# Fitting a nanobody to an acidic, partly oily face of GroES

How do you grip a hydrophobic patch that lies among charged side chains? The oily groups are easy to take out of water, but covering them also crowds the nearby carboxylates, which give up water reluctantly. That is the problem posed by this site on the co-chaperonin GroES from Fusobacterium, and the binder facing it is a nanobody.

Target sequence: MSIRPIGNRVLIKTPKAEEKTAGGIILTPSSLKSNPNIGEVIAVGNGEDVKILKTGDRIIHSEYAGTKVKDGNEEYTIIDFDSVLGIVE

Starting nanobody: QLQLVESGGGLVQAGGSMRLSCAASGTVVLHTSGWHRQAPGKQRELVAKITDEFTLYDDSVKGRFTISRDNTKNTVYLQMNSLKVEDTAVYYCAAKLKSDPSYRYWGQGTQVTVSS

The predicted pose of the binder on its target:
């Protein structure tokens, strides 16, 4: 399923703080904790402002931003561009 | 109501520099500010955005353009260096107030023409 945001909205996915070993055991070292305010851009809307972002960009966003959308086992968030604080690297 | 007045545009040779200014009228507190541009035949696009904490730039201007803001003068600047012909556009200042973040104010625009 694909989700396309409308207007100046951005669809992101927050990376999970998971690290798998060869045996399938998940290790989450404290130094590798996911940052809940960092997301990967999955799709951008058709608004003027969001064209500055591209699929695959990693962004920093405001705390409590957006609306969560569940699609099967995946969880996404739709945020307004005003909640985008920065682009990582 | 907020008025935004751009200044500083004009004709410049490729490789040159130009600084745009955008003065906001009244005693207001700006939340977000930005510069947008519209080249002939294209849709308007965001060039740079600034808040109290950070800046964002379109990839096409990174390293060449710098947005800044002087909150004591309610003025937003765009320093444009290493200008290219493709930077030719009408540049618009935009801002939102902290009191109403759902509404964006626009200036009238200033023409920037980069000749080769």
């Amino acid at each position: 399923m694909s989700i396309r945001p409308i207007g100046n909205r951005v669809l992101i996915k927050t990376p999970k703080a998971e690290e798998k070993t060869a045996g399938g055991i998940i290790l989450t070292p404290s130094s590798l904790k996911s940052n809940p305010n960092i997301g990967e851009v999955i799709a951008v809307g058709n608004g003027e402002d969001v064209k500055i972002l591209k699929t695959g960009d990693r962004i920093i966003h405001s705390e409590y931003a957006g609306t969560k959308v569940k699609d099967g086992n995946e969880e996404y968030t739709i945020i307004d561009f005003d909640s985008v604080l920065g682009i990582v690297e | 109501q907020l008025q935004l007045v751009e200044s500083g545009g004009g004709l410049v040779q490729a490789g040159g520099s130009m600084r745009l200014s955008c003065a906001a009228s009244g005693t207001v507190v700006l939340h977000t500010s930005g510069w947008h541009r519209q080249a002939p035949g294209k849709q308007r696009e965001l060039v740079a955005k600034i808040t109290d904490e950070f800046t964002l730039y379109d990839d096409s201007v990174k390293g060449r353009f710098t947005i800044s803001r002087d909150n004591t003068k309610n003025t937003v600047y765009l320093q444009m260096n290493s200008l290219k012909v493709e930077d030719t556009a009408v540049y618009y200042c935009a801002a939102k107030l902290k009191s109403d973040p759902s509404y964006r104010y626009w200036g009238q625009g200033t023409q920037v023409t980069v000749s080769s």

Every structure and binding effect described here is computed rather than measured. Residues are numbered sequentially along each chain, with no antibody numbering scheme.

On the target, I52 and F81 sit in helices and L85 and I87 in a strand, forming the hydrophobic part of the site. The charged part includes the acids E48, D49, D82 and E89, along with K51 and K54. Each mutant is compared with the parent sequence, meaning the best design so far.

## T32V/P101T

Taken together, T32V and P101T are predicted to disfavor binding. In the parent, T32 in CDR1 has no steady contact with the target, and P101 in CDR3 only grazes target D82. The mutant cannot be placed on the target with confidence, and such faint starting contacts do not explain why. Neither mutation is kept.

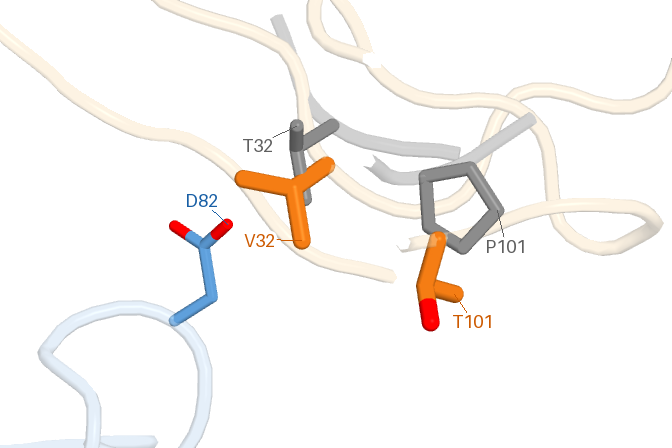
T32V/P101T beside target D82, with old side chains in gray, new ones in orange and target residues in blue. Dashes in these pictures mark polar contacts in a single prediction; only those that persist from model to model count as bonds in the text.

## K96D

K96D versus the parent sequence: predicted binding is far weaker. The binder's K96, in CDR3, lies against target D82 and forms a salt bridge with it. Aspartate puts a shorter, negative side chain in its place, and no reliable complex emerges. The likely cause is that an attraction has become a repulsion, so lysine stays.

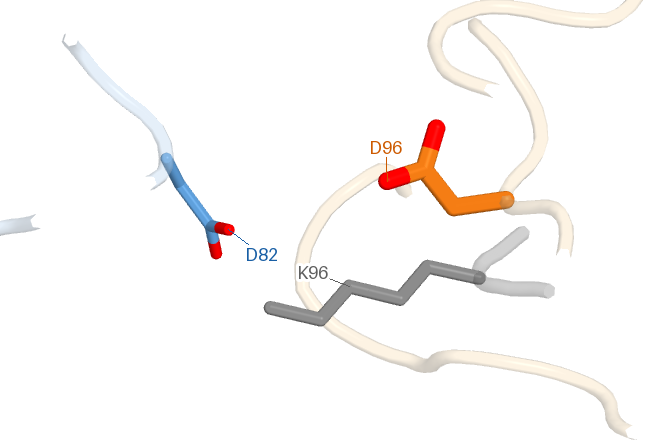
K96D shown with target D82.

## L56D

Against the parent sequence, the L56D mutant loses heavily on predicted affinity. L56 in CDR2 rests on target F81, G86 and I87, in the hydrophobic part of the site. The mutant has no dependable binding position. Aspartate probably gives up the leucine's packing while bringing a charge to a surface that offers little to replace its shell of water.

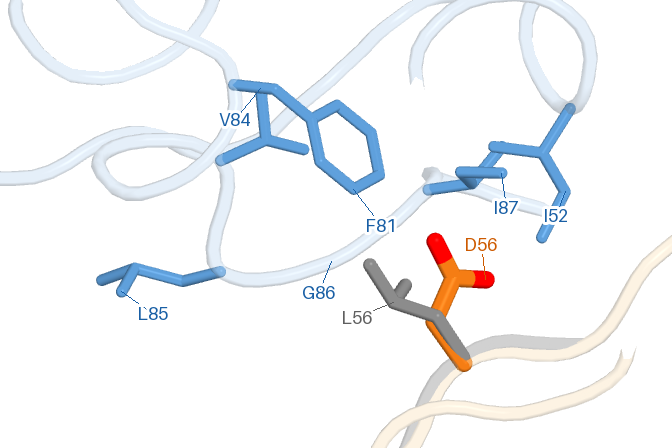
L56D laid onto the parent's pose, with target I52, F81, V84, L85, G86 and I87.

## K49D/Y57T

As a pair, K49D and Y57T are predicted to strongly disfavor binding. Both lie in CDR2, where K49 leans on target F81, donates a hydrogen bond to its backbone and forms a salt bridge with target D82. The binder's Y57 merely brushes target I52.

The mutant's placement is uncertain. Charge reversal beside target D82 is the natural suspect, although this pair cannot separate the effects of its two mutations.

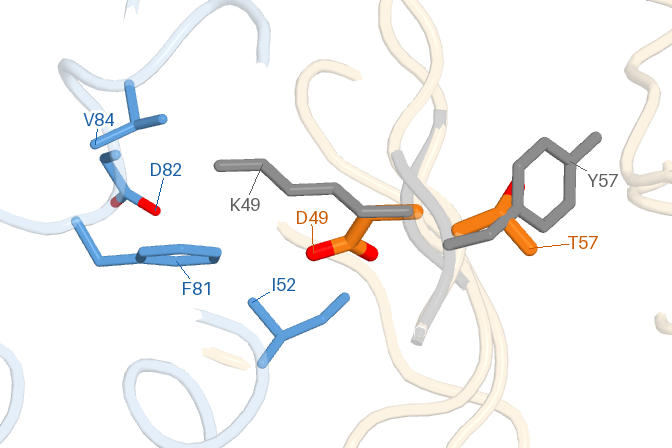
K49D/Y57T laid onto the parent's pose, with target I52, F81, D82 and V84.

## F54M/L56W/R104Y

Compared with the parent sequence, F54M/L56W/R104Y is modelled as a far weaker binder. In the parent's CDR2, F54 covers target L85 and L56 covers target F81, G86 and I87. In CDR3, R104 forms a salt bridge with target D49.

No trustworthy structure shows what the replacements do. Tryptophan may be too bulky, methionine lacks the flat ring of phenylalanine, and tyrosine cannot supply a positive charge. Any of these could contribute.

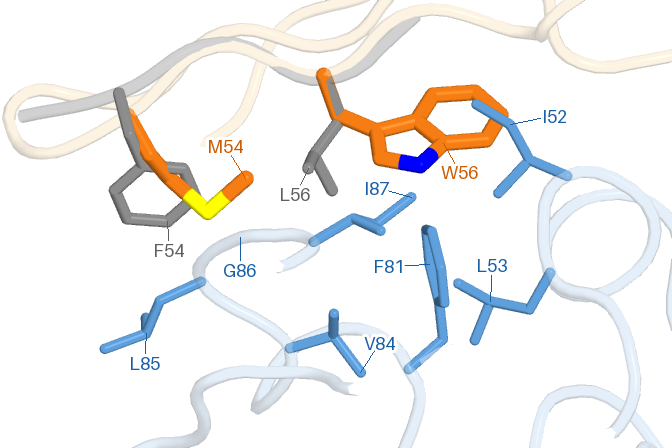
L56W and F54M laid onto the parent's pose, with target residues including I52, F81, L85 and I87.

## D58M/R104N

Against the parent sequence, D58M/R104N loses by a wide margin on computed affinity. D58 in CDR2 sits against target I52, so a hydrophobic methionine might seem a reasonable fit. But neutral asparagine at binder position 104 cannot keep the salt bridge to target D49. With no well-defined complex for the mutant, the methionine's own effect remains unknown.

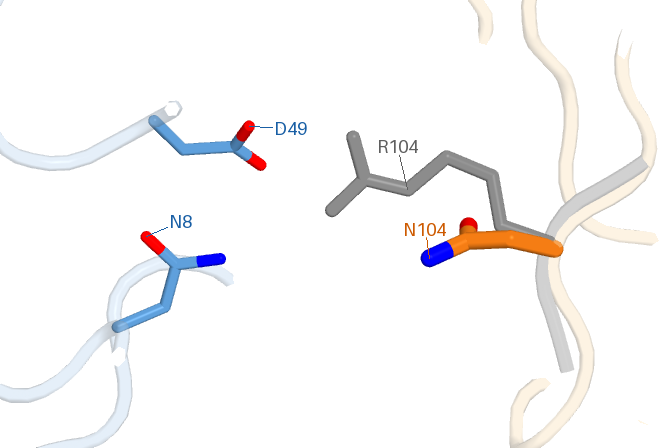
R104N laid onto the parent's pose, with target N8 and D49.

## F54M/R104P

Together, F54M and R104P are expected to disfavor binding sharply. They remove the ring that covers target L85 and the charge that pairs with target D49, and the mutant finds no convincing position. Proline also restricts the backbone and could distort CDR3. Every mutant lacking the binder's R104 has fared badly so far, though each has carried other mutations.

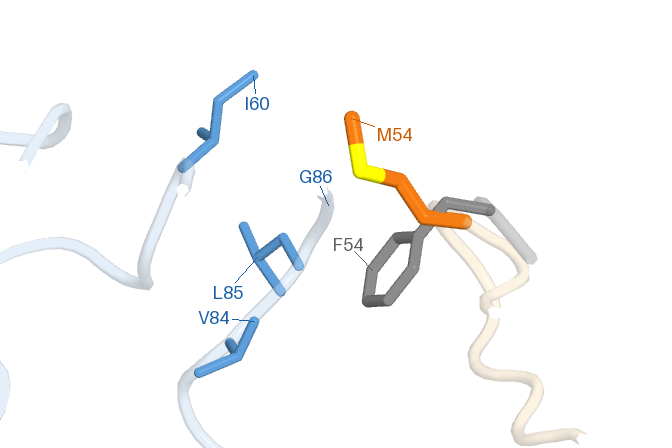
F54M shown with target I60, V84, L85 and G86.

## H31Y

H31Y versus the parent sequence: far weaker predicted binding. H31 in CDR1 makes no consistent contact with the target, yet with tyrosine there the complex can no longer be modelled confidently. The contacts do not account for this result. The starting nanobody is still the parent.

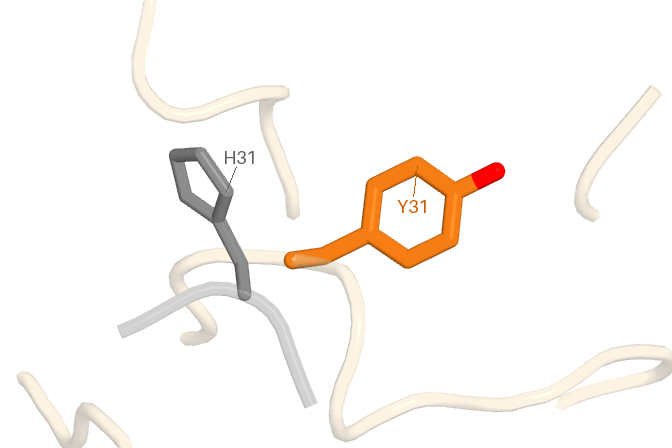
H31Y, with no target residue close enough to draw.

## H31Y/T51V/K98E

Against the parent sequence, the H31Y/T51V/K98E mutant wins on predicted affinity. None of the original residues touches the target steadily. Now Y31 grazes target D82 and V51 in CDR2 settles against target L85, while E98 in CDR3 still has no steady partner. The binder's L56 also gains contact with target I52.

Changing threonine to valine swaps a hydroxyl for a methyl group, which plausibly suits a leucine neighbor. Still, no one mutation can take the credit. H31Y alone is strongly unfavorable in the predictions, so its company evidently matters. All three mutations pass into the new parent sequence.

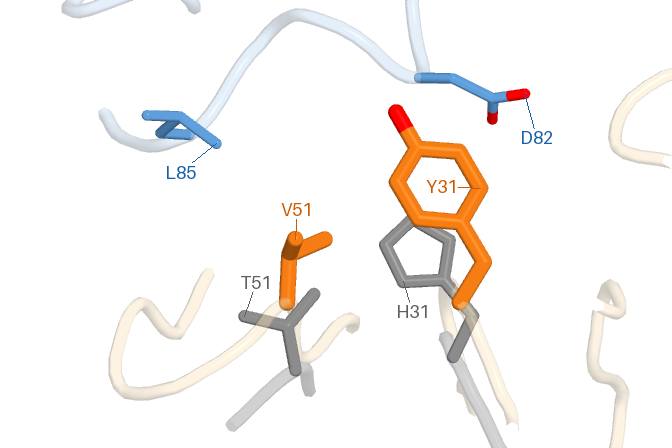
T51V and H31Y shown with target D82 and L85.

## K49F

Taken on its own, K49F is predicted to disfavor binding. In the current parent, K49 lies against target F81 and hydrogen bonds to the backbone of target F81 and V84. An aromatic ring might look like a good neighbor for F81, but it cannot donate those hydrogen bonds. That loss is a likely explanation, though the mutant's geometry is too uncertain to confirm it. Lysine is retained.

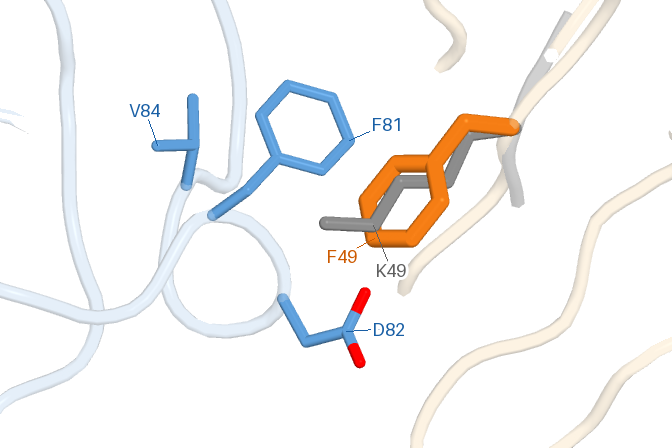
K49F shown with target F81, D82 and V84.

## T32Y

Next to the parent sequence, T32Y is computed to bind far more weakly. The binder's T32 now lightly touches target D82, and the tyrosine mutant yields no reliable arrangement. A large ring may simply not fit where a small, branched side chain sits, so the parent is unchanged.

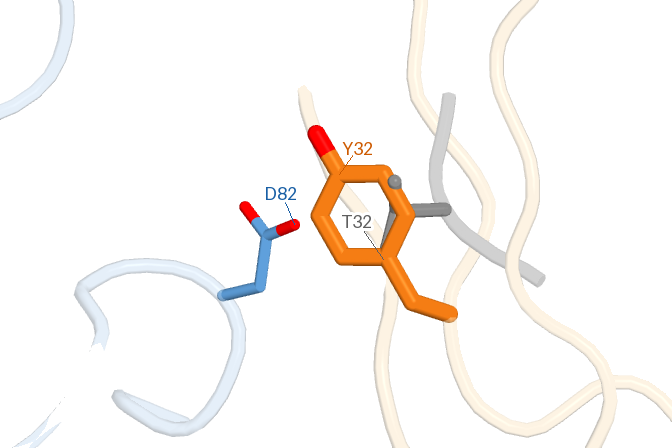
T32Y shown with target D82.

## T32V/Y103R

Against the parent sequence, T32V/Y103R wins by a large margin on predicted affinity. V32 packs against target D82, which threonine only skims. Position 103 in CDR3 has no steady target contact as either tyrosine or arginine.

Valine keeps roughly the shape of threonine and may fit more snugly, while arginine could add longer-range attraction to an acidic site. Neither idea is tested alone. T32V also appears in the unfavorable T32V/P101T mutant, so the accompanying mutation or the background must matter. Both T32V and Y103R are carried forward.

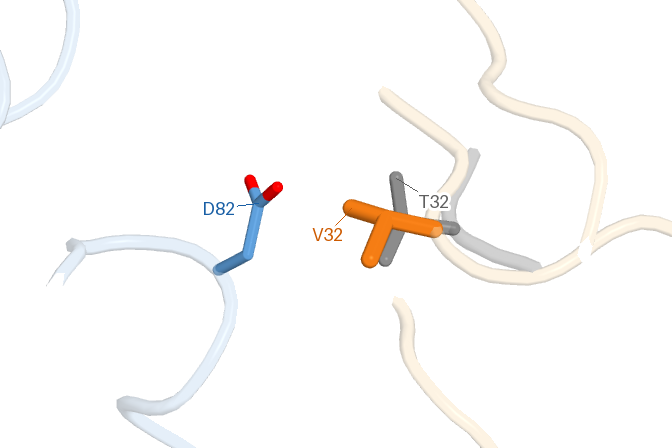
T32V shown with target D82.

## P101R

On its own, P101R is predicted to favor binding. Proline and arginine at this CDR3 position both make only glancing contact with target D82. Elsewhere, the binder's V32 loses its packing on target D82, and V51 loses its packing on target L85.

These contacts do not explain the gain. Extra positive charge near the target's acids may help, as may freeing the loop from proline's constraint. R101 joins the parent sequence.

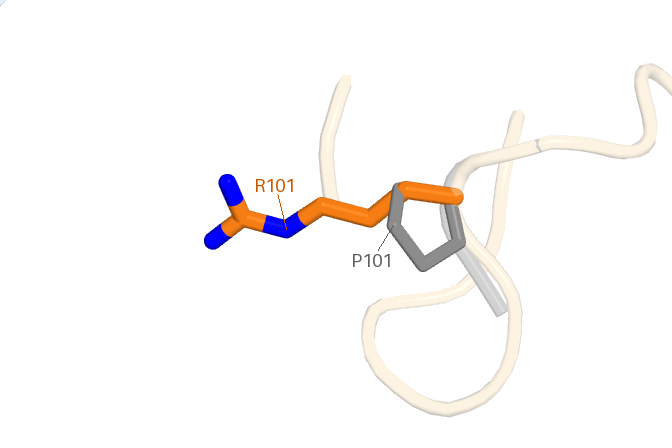
P101R, with no target residue near enough to be drawn.

## R104N

R104N versus the parent sequence: modelled binding is far weaker. The salt bridge from R104 to target D49 disappears, and asparagine makes no lasting contact in its place. The binder's framework residue H36 also shifts its hydrogen bond from target E48 to D49.

Here the change at position 104 is isolated. The result suggests that this acid needs a long, positive partner and that a hydrogen bond is a poor substitute, which also fits the earlier mutants carrying tyrosine, asparagine or proline there. Arginine stays.

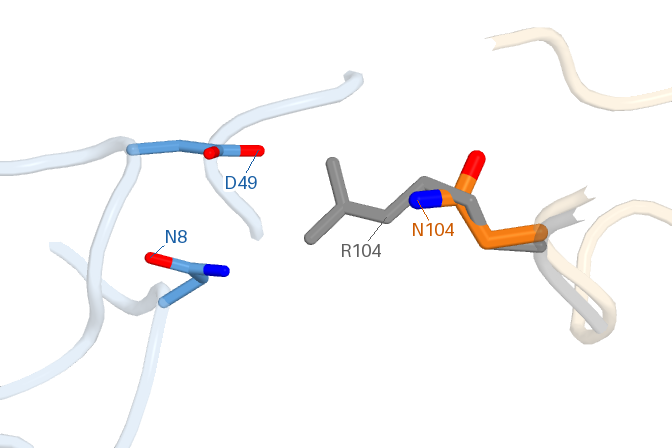
R104N shown with target N8 and D49.

## Y31T/F54M/Y57F

Against the parent sequence, Y31T/F54M/Y57F loses badly on predicted affinity. By now the binder's Y31 rests against target D82, a contact that the smaller threonine does not maintain. M54 still covers target L85, and F57 brushes target I52 just as tyrosine does. Elsewhere, V51 regains contact with target L85, but K49 loses a hydrogen bond to the backbone of target D82.

The visible losses cluster around D82, which suggests where the trouble lies without proving which mutation causes it. None is kept.

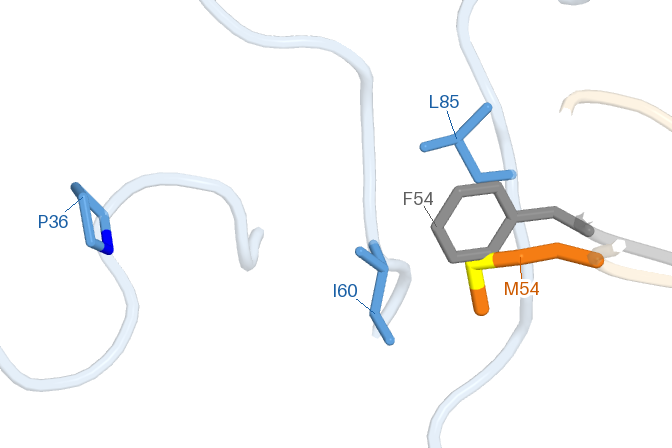
F54M shown with target P36, I60 and L85.

## L56V

Taken on its own, L56V appears to be about neutral for predicted binding. Leucine reaches target I52, F81 and I87, whereas the shorter valine holds on to I87 only. Set beside L56D, which arose in an earlier parent, this suggests that hydrophobic character matters more here than reach. With no clear gain, the parent keeps leucine.

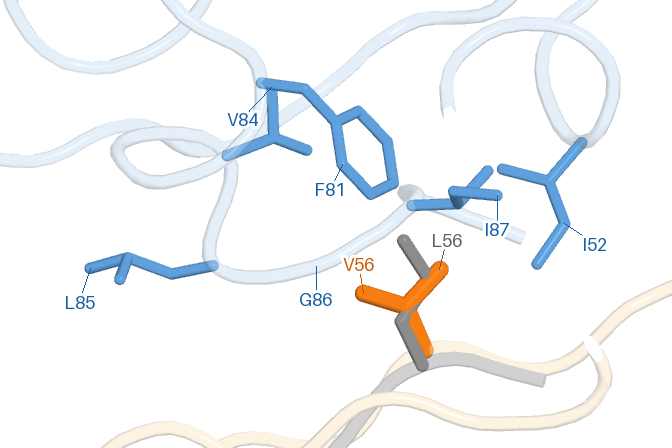
L56V shown with target I52, F81, V84, L85, G86 and I87.

## The resulting nanobody

The best design overall is H31Y/T32V/T51V/K98E/P101R/Y103R. It is predicted to bind far better than the starting nanobody, and its interface is modelled with confidence.

Final sequence: QLQLVESGGGLVQAGGSMRLSCAASGTVVLYVSGWHRQAPGKQRELVAKIVDEFTLYDDSVKGRFTISRDNTKNTVYLQMNSLKVEDTAVYYCAAKLESDRSRRYWGQGTQVTVSS

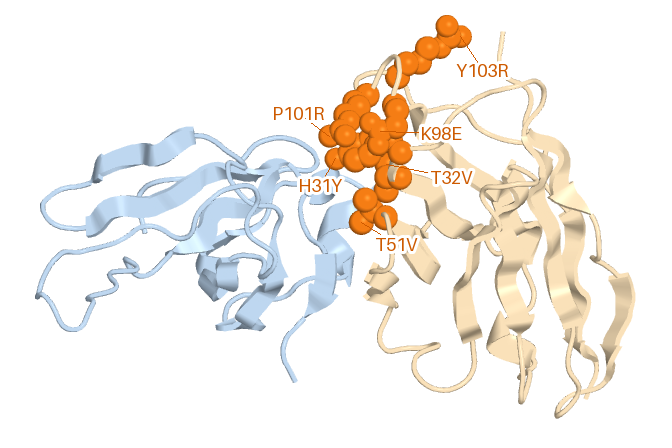
The whole final complex, with the target in pale blue, the binder in pale orange and side chains that differ from the start as orange spheres.

## What this target wants from a binder

The predictions favor long, positive side chains facing the target's acids. The clearest cases are binder K96 with target D82 and binder R104 with target D49. Binder K49 seems valuable as a hydrogen bond donor to the backbone of target F81, D82 and V84. The framework adds polar contacts that no mutant tests: H36 and R44 with target E48, Q43 with target K51, D59 with target K54, and K62 with target E89.

Over the hydrophobic patch, the predictions favor a nonpolar cover. Binder L46 and L56 lie on target I52 and F81, L56 also reaches I87, and F54 lies on target L85. Either leucine or valine serves at position 56. Near target D82, the best design has Y31, a compact V32 and R101, though only R101 shows a predicted benefit by itself.

The changes to avoid, by these predictions, are aspartate at binder positions 56 and 96 and probably 49, phenylalanine at 49, a bulky ring at 32, and loss of the arginine at 104. The favored designs keep the central charged and hydrophobic residues intact and vary the positions around their edge.